# Exploring mutations in a minibinder against an inositol transport protein

The target is the inositol transport system substrate-binding protein from Alphaproteobacteria.

Target sequence: MRTFLTGAVLAALLGTAAHAETFGVSMALFDDNWQTVLRNNMLDHAASLPDVTLQIEDAGGDISRQQSQIENFIASGVDGMIVLLVDSDSGGAMSATANAAGVPLIFVNLMPPNGDSLPDKQAWVGSDEVLAGTLQATEICKELGGKGDAVMLLGQLGTSGQRGRTEGVHNVLATPECSGIKLVDEQTANYMRTPGLDLMSNWLTSGIQPKAVFANNDEMALGAIRALKAAGVPMDQVIVGGVDATKDALAAMKAGDLDVTVFQNAKGQGVAAIDTMLEITKGEPYEKKTVVPFELVTPANLADYEALN

Starting binder: MIDREDRDALEAELRAEAIEYLSEMIGGFPNFSDFSEEGQERLINSYVLSQLRFRARAEAERAR

The two are predicted to dock like this:
């Protein structure tokens, strides 16, 4: 009877063999250009580390699927989890699930609602979304001379990117210098190129003639550009701004179609997420919030960003 | 790891840098000072967090 309990203890000791750390990664959407750069940079960084393996899953834009992925990672015994939230407001539940299980959790990019009060062994790594909208709108306002009709394409409603970038634009347009810019409509195109094209086409058909287009991301800006061109709008008469500084956006900027974007440092976010997780799993000091800067991109500094995203 | 006094001093330094940086980045059209107090503070804190991780690690490495 005691001999069998001793045998169970010996089996537990044999089960402590050292392995490389395994991090479960849940991406909001594999079929997103910027998120693909983030994912690839995380894989490259992990490959440069001797003891890190990533298990990466696609949430496919589905909150319930992402929650199930978190639960499955926990059940499989991962050493930590990195999550790019499908929806910022779902992050609180995922934080609670990870905390109850004692599994470290890093939110990358989208901030959960408890981002200012994350439990021990949890952190957020991202960029200040309000700064992104602020930089975009400041440059567009400057190029317009502070007046004209404008429209804004919103990202997925409820995400920290949509909320923050929209807030940044609104804050700039509320200043005396930029209050002559009239935001005549704003609607979501879900961060997606084809919905961005359709939304811009509908505005043009309805008789809106914008002098500026604010887009919460580059994909929607590229959709809007296609619609403007299809409608015969001269691109030098409309100032178009995006966010991310993706390869396709910078090509459009070089062509004169996109006037402003804001570099979202995918490598910086991915590297910092993995390094922060390692600090947590090693019991080292770590920052609960790491902000990777957004940077303004215009034709004047375009060459500095062409190979980064 | 740096101690609390060094971290507080670093954060104070970074806040002063943030005001200078943001005034140059957002200078003249509009001015950074034209934003609300809450809006200014939000951007200042963002700058501090963007620099804190790297500067704290660099200071800890120099102290070794």
């Amino acid at each position: 009877m005691r001999t069998f309990l001793t045998g169970a203890v010996l089996a537990a000791l044999l089960g402590t063999a050292a392995h490389a750390e395994t991090f479960g990664v849940s991406m909001a959407l594999f079929d997103d250009n910027w998120q693909t750069v983030l994912r690839n940079n995380m894989l490259d960084h992990a490959a440069s580390l001797p003891d890190v393996t990533l298990q990466i899953e696609d949430a496919g834009g589905d909150i319930s699927r992402q929650q199930s992925q978190i639960e499955n990672f926990i059940a499989s015994g991962v050493d930590g989890m990195i999550v790019l939230l499908v929806d910022s407001d779902s992050g609180g539940a995922m934080s609670a699930t990870a905390n109850a299980a004692g599994v470290p959790l890093i939110f990358v990019n989208l901030m959960p609602p408890n981002g200012d009060s994350l439990p021990d062994k949890q952190a957020w790594v991202g960029s200040d979304e309000v700064l992104a909208g602020t930089l975009q709108a400041t440059e567009i306002c400057k190029e317009l001379g502070g007046k004209g009709d404008a429209v804004m394409l919103l990202g997925q409603l409820g995400t920290s990117g949509q909320r923050g970038r929209t807030e940044g634009v609104h804050n700039v347009l509320a200043t005396p210098e930029c209050s002559g810019i009239k935001l005549v409509d704003e609607q979501t195109a879900n961060y997606m190129r084809t919905p961005g094209l359709d939304l811009m086409s509908n505005w043009l058909t309805s008789g809106i003639q914008p002098k500026a287009v604010f887009a919460n991301n580059d994909e929607m800006a590229l959709g809007a550009i296609r619609a403007l061109k299809a409608a015969g709008v001269p691109m030098d008469q409309v100032i178009v701004g995006g966010v991310d500084a993706t390869k396709d956006a910078l090509a459009a900027m070089k062509a004169g179609d996109l006037d402003v974007t804001v570099f979202q440092n995918a490598k910086g976010q991915g590297v910092a997420a993995i390094d922060t997780m390692l600090e947590i799993t090693k019991g080292e000091p770590y920052e609960k919030k790491t902000v990777v800067p957004f940077e303004l991109v215009t034709p004047a500094n375009l060459a500095d960003y062409e190979a980064l995203n | 790891m740096i101690d609390r006094e060094d971290r507080d001093a670093l954060e104070a330094e970074l806040r002063a840098e943030a005001i200078e940086y943001l005034s140059e980045m957002i200078g003249g059209f509009p001015n950074f000072s034209d934003f609300s107090e809450e809006g200014q503070e939000r951007l200042i804190n963002s700058y501090v967090l963007s620099q804190l991780r790297f500067r704290a690690r660099a200071e800890a490495e120099r102290a070794r």

All structures and binding changes described here are computed predictions, and none has been checked by experiment.

## F29H

Problem: The starting binder is our first template. What happens when its loop residue Phe29 becomes histidine?

Solution: The mutant is predicted to bind more weakly. Phe29 lies against target Cys141, Lys142, Gly145, Gly146 and Glu177. The mutant cannot be placed reliably, but histidine's smaller, more polar ring probably covers this patch less well.

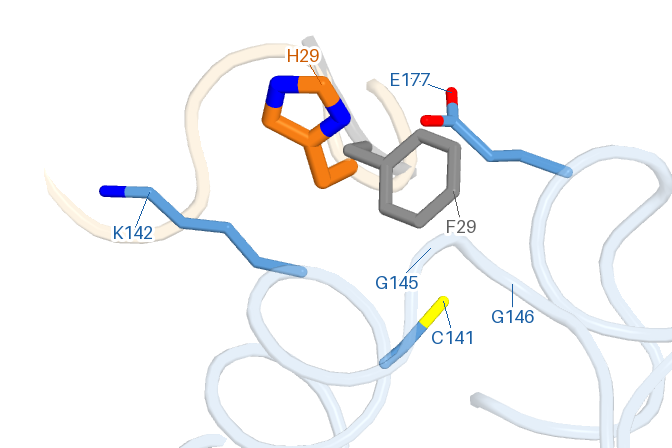
F29H near target Cys141, Lys142 and Glu177, with the old side chain gray, the new one orange and target residues blue. The close-ups each come from a single predicted structure, whose polar contacts are dashed; the text counts only contacts that most of the models share.

## L43Q

Problem: What if Leu43, in the binder's second helix, becomes glutamine?

Solution: This is a predicted loss. Leu43 meets target Leu131, and a polar amide is plausibly a poorer partner for that hydrocarbon side chain. The new contacts are uncertain.

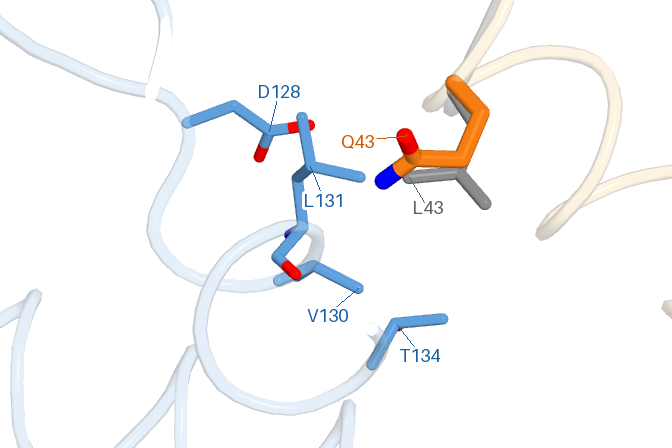
L43Q overlaid on the template's pose, near target Val130 and Leu131.

## L43R and R53N

Problem: How does the second helix respond to L43R with R53N?

Solution: The mutant is predicted to bind far worse. In the template, Leu43 touches target Leu131, while Arg53 forms a salt bridge with target Glu279 and a hydrogen bond with Thr276. No dependable structure emerges. Charge at a hydrophobic contact and a short, neutral replacement for arginine could both contribute.

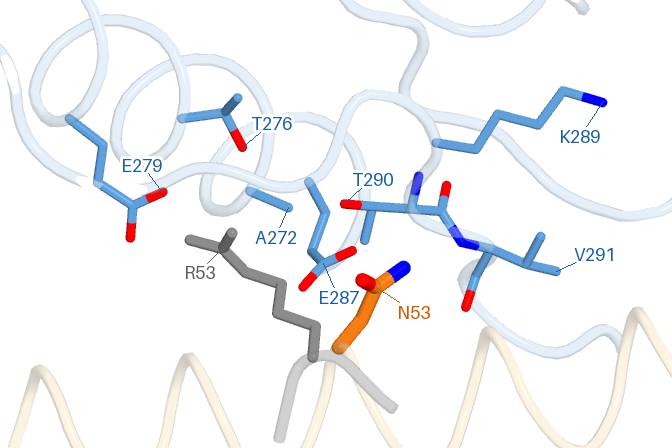
R53N overlaid on the template's pose, near target Thr276 and Glu279.

## D6E, L43F, L49Y and F54Y

Problem: What about D6E in the first helix, with L43F, L49Y and F54Y in the second?

Solution: The set is predicted to be damaging. Binder Asp6 and Phe54 have no lasting contacts, whereas Leu43 and Leu49 touch target Leu131 and Val291, respectively. Aromatic rings may fit these leucine sites poorly, though the mutant's placement is too uncertain to tell.

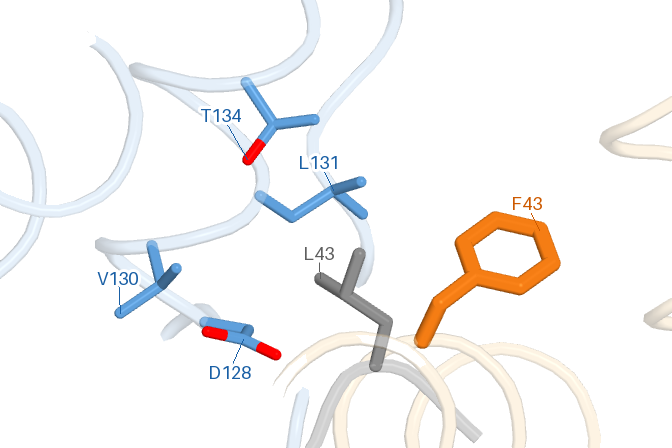
L43F near target Val130, Leu131 and Thr134.

## D34N and A56R

Problem: What do you expect from D34N in the loop and A56R in the second helix?

Solution: The pair gives a large predicted gain and becomes the template. Asp34 held a negative charge near target Glu177; neutral Asn34 hydrogen-bonds to that glutamate and touches Pro176. Ala56 had no steady partner, but Arg56 forms salt bridges with target Glu279 and Glu287 and a hydrogen bond to the Pro285 backbone. Backbone hydrogen bonds also appear from binder Asn31 to target Glu177 and from binder Leu49 to target Val291. Both mutations seem to suit an acidic surface, and we cannot divide the credit.

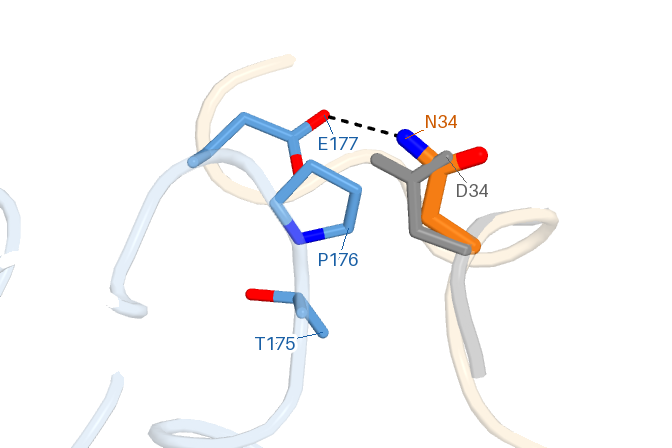
D34N beside target Thr175, Pro176 and Glu177.

## R56Q

Problem: What follows if the binder's new Arg56 becomes glutamine?

Solution: The mutant is less likely to bind, by the model. Gln56 only grazes target Glu287, losing both salt bridges and the bond to Pro285. This suggests that arginine's reach and charge contribute, so Arg56 stays.

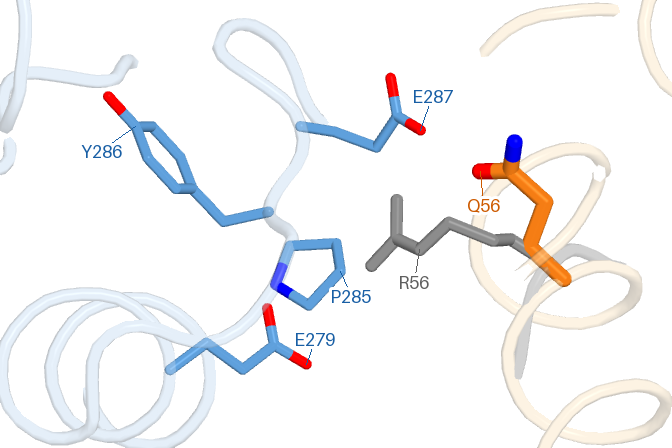
R56Q near target Glu279, Pro285 and Glu287.

## F29K and R42W

Problem: How does F29K in the loop fare alongside R42W in the second helix?

Solution: The predicted loss is large. The template's Arg42 pairs with target Asp128 and leans on Val130. Tryptophan cannot supply that charge, and lysine removes the ring lying against target Cys141. Either could matter, as the new arrangement is unresolved.

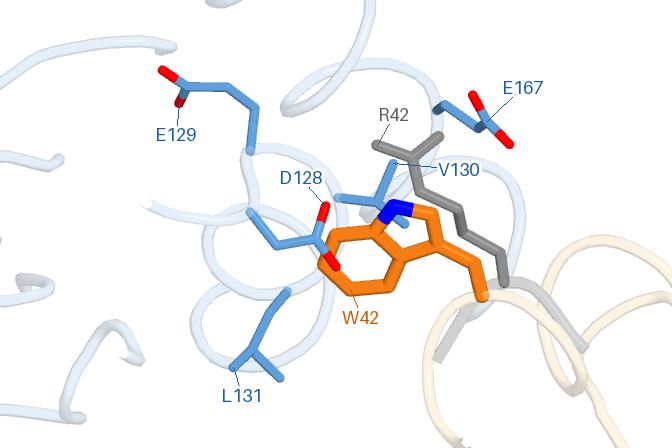
R42W overlaid on the template's pose, near target Asp128 and Val130.

## F29D and N34Q

Problem: What if the loop takes both F29D and N34Q?

Solution: The mutant is predicted to bind much more weakly. It has no trustworthy placement, but Asp29 would put a negative charge where phenylalanine met target Glu177. Glutamine keeps the amide of binder Asn34, yet its extra length may misalign the hydrogen bond.

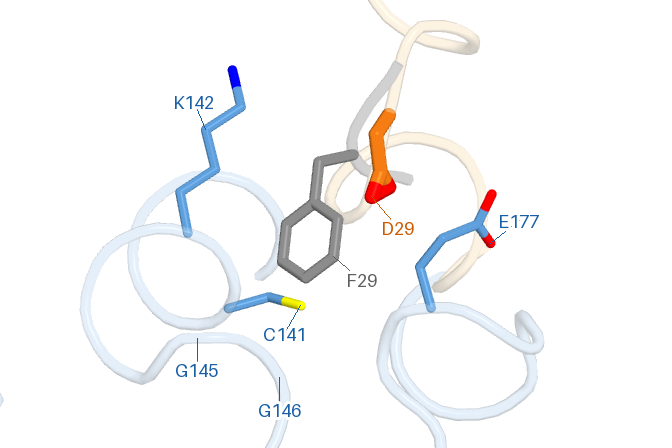
F29D overlaid on the template's pose, near target Cys141, Lys142 and Glu177.

## F29H, N34Q, F35N and L52R

Problem: Take F29H, N34Q and F35N in the loop, plus L52R in the second helix. Which way does binding move?

Solution: The combination is predicted to be very damaging. Binder Phe35 rests on target Thr134, Val172 and Thr175, and binder Leu52 on target Glu287. F29H was already unfavorable alone, and losing a second phenylalanine may remove more nonpolar packing. The mutant's own contacts cannot be assigned.

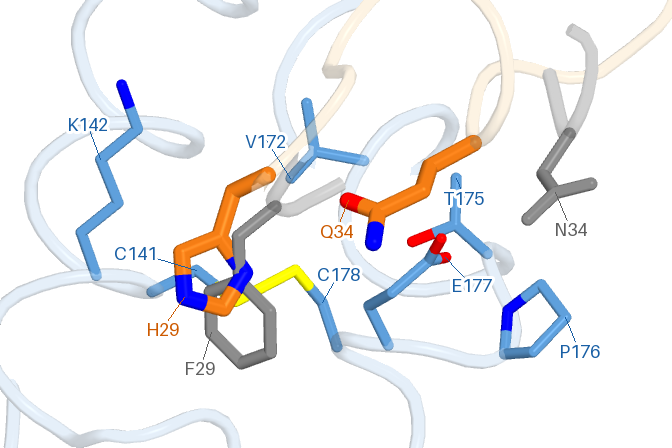
F29H and N34Q overlaid on the template's pose, near target Cys141, Pro176 and Glu177.

## N34Y and L49V

Problem: What comes of N34Y in the loop with L49V in the second helix?

Solution: Far worse binding is predicted, with no clear bound arrangement. Tyrosine may be too bulky to reproduce Asn34's bond to target Glu177. Valine, shorter and less suited to helices, may weaken the packing that Leu49 makes with target Lys289 and Val291.

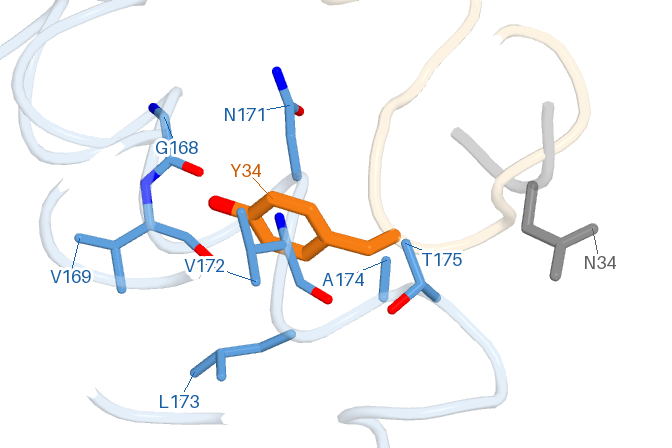
N34Y overlaid on the template's pose, near target Asn171, Val172 and Thr175.

## N34R and R53Y

Problem: And if N34R in the loop accompanies R53Y in the second helix?

Solution: The model makes this mutant much less likely to bind. The template's Arg53 bridges to target Asp275 and Glu279, which neutral tyrosine cannot do. Arg34 might in principle pair with target Glu177, but no reliable structure supports that idea.

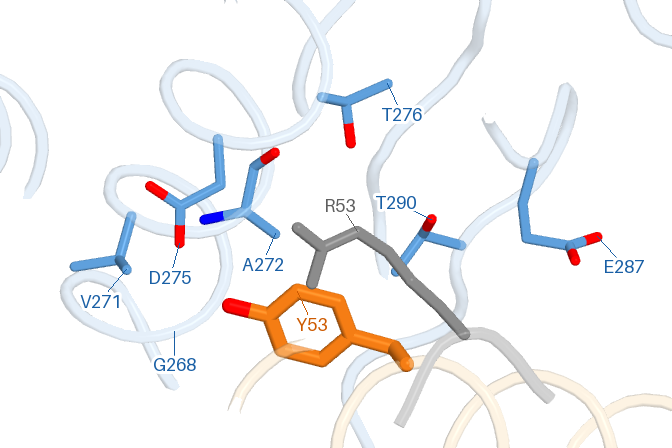
R53Y near target Asp275, Thr276 and Glu287.

## M25V, F29Y, F35M and R53H

Problem: How do the loop mutations M25V, F29Y and F35M fare with R53H in the second helix?

Solution: They bring a large predicted loss. Val25 still touches target Leu135, and Tyr29 stays on target Cys141 and Lys142. However, Met35 keeps only target Thr134, and His53 touches target Thr290 without arginine's salt bridges or hydrogen bond. Those two are plausible causes, although neither is tested alone.

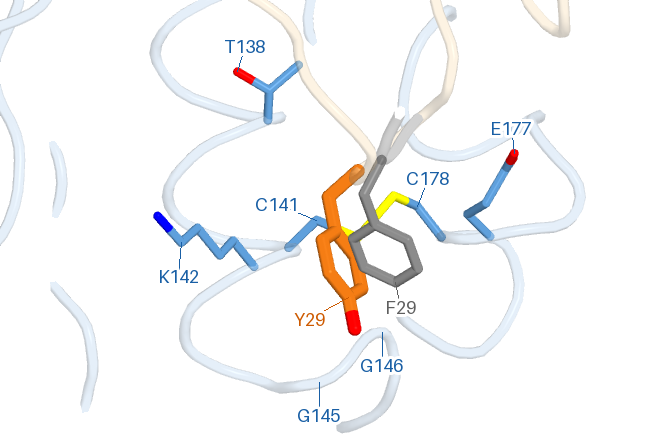
F29Y near target Cys141, Lys142 and Cys178.

## M25I

Problem: What does isoleucine do in place of the binder's loop residue Met25?

Solution: It is predicted to be tolerated, with binding about unchanged, and the template keeps methionine. Both side chains touch target Leu135, suggesting that either hydrophobic shape serves. Leu49's backbone bond to target Val291 and Arg53's bridge to target Asp275 disappear without evident cost.

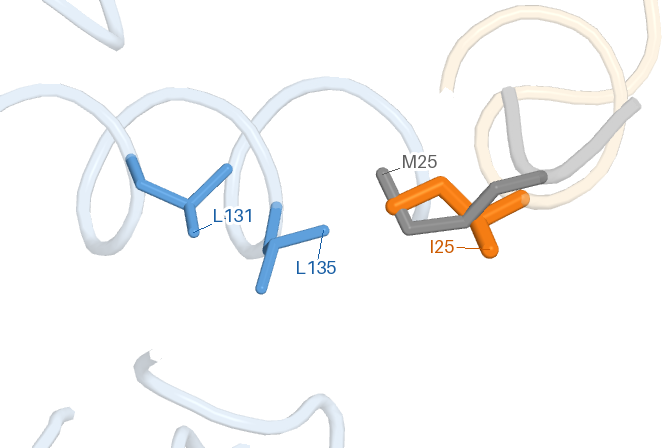
M25I near target Leu131 and Leu135.

## M1R, N34K, F35D and R42K

Problem: What results from M1R at the binder's tip, N34K and F35D in the loop, and R42K in the second helix?

Solution: The mutant is predicted to bind far more weakly, and its position is uncertain. The replaced residues contacted target Pro285, Glu177, Val172 and Asp128, respectively. Aspartate seems especially ill suited to phenylalanine's nonpolar contact, but any of these mutations could contribute.

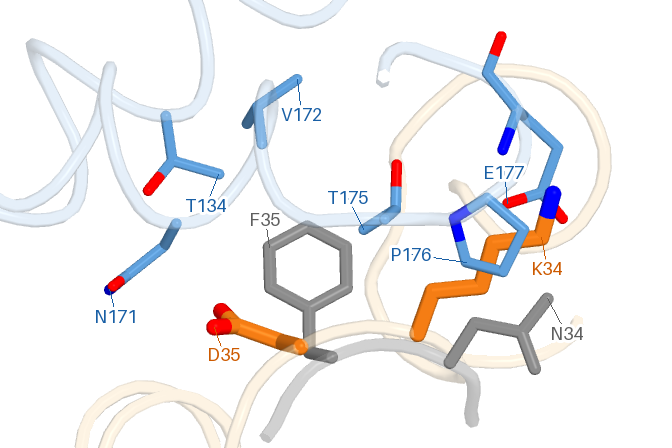
F35D and N34K overlaid on the template's pose, near target Thr134, Val172 and Glu177.

## N31K

Problem: What happens when the binder's loop residue Asn31 becomes lysine?

Solution: The mutant is predicted to bind more tightly and becomes the template. Both residues hydrogen-bond to target Glu177 through the backbone, so the contacts do not explain the gain. Longer-range attraction to that glutamate is one possibility.

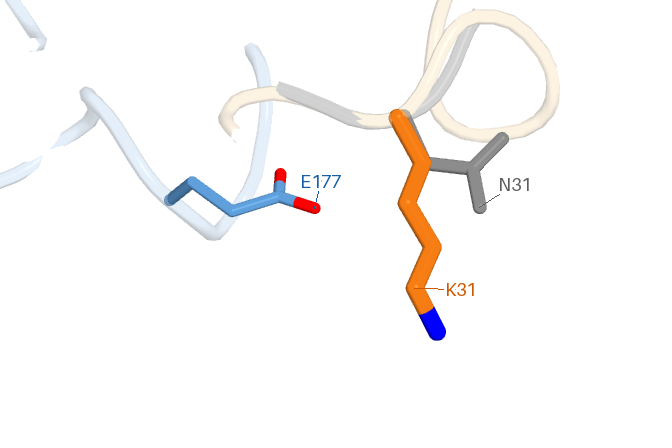
N31K beside target Glu177.

## I26E, E41D, L52R and R57K

Problem: What about I26E in the loop, with E41D, L52R and R57K in the second helix?

Solution: This mutant is predicted to bind better, and all four mutations carry forward. Glu26 keeps a backbone hydrogen bond with target Lys142 and adds a salt bridge to it, despite lying near the target's negative Glu139. Arg52 adds a salt bridge to target Glu287, which leucine merely touched. Lys57 preserves the pairing with target Glu279, and binder position 41 still has no stable contact. The new charge pairs may explain the gain, even though binder Arg7 loses its bridge to Glu287.

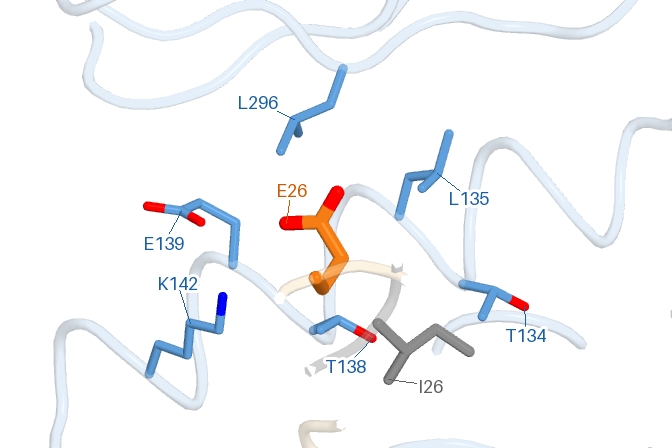
I26E near target Thr138, Glu139 and Lys142.

## F29L, R42Q, S46N and R52M

Problem: How does the template respond to F29L in the loop, with R42Q, S46N and R52M in the second helix?

Solution: A large loss is predicted, leaving the template unchanged. Neutral residues cannot keep the salt bridges from Arg42 to target Asp128 and Glu167, or from Arg52 to target Glu287. Phe29's packing and Ser46's hydrogen bond to target Asp128 may also suffer, though the new geometry is unclear.

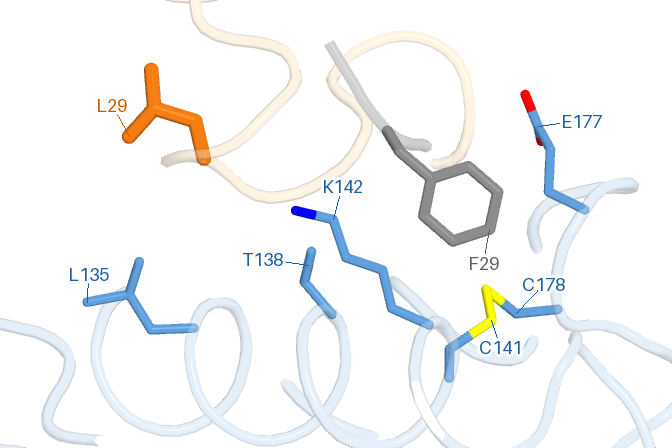
F29L overlaid on the template's pose, near target Cys141, Lys142 and Cys178.

## What this target wants from a binder

The best design carries I26E, N31K, D34N, E41D, L52R, A56R and R57K, and is predicted to bind far better than the starting binder.

Final sequence: MIDREDRDALEAELRAEAIEYLSEMEGGFPKFSNFSEEGQDRLINSYVLSQRRFRRKAEAERAR

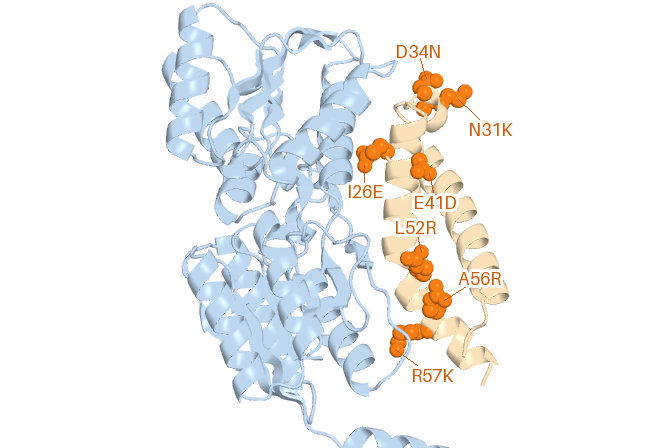
The final complex, with the target pale blue, the binder pale orange and side chains that differ from the start as orange spheres.

In the binder's loop, the predictions favor phenylalanine at 29 against target Cys141 and Lys142, phenylalanine at 35 against target Val172, and methionine or isoleucine at 25. Near target Glu177 they favor a neutral asparagine at 34 and lysine at 31, while glutamate at 26 can pair with target Lys142.

Along the second helix, they favor leucines at 43 and 49 for target Leu131 and Val291. Positive side chains answer the acidic patches: Arg42 faces target Asp128 and Glu167, while Arg52, Arg53, Arg56 and Lys57 face target Glu279 and Glu287.

The predictions argue against polar replacements at the hydrophobic contacts, negative charge beside target Glu177, and removal of the helix's salt bridges. Single mutations support the preferences at binder positions 25, 29, 31, 43 and 56; the rest are inferred from combinations and are less certain.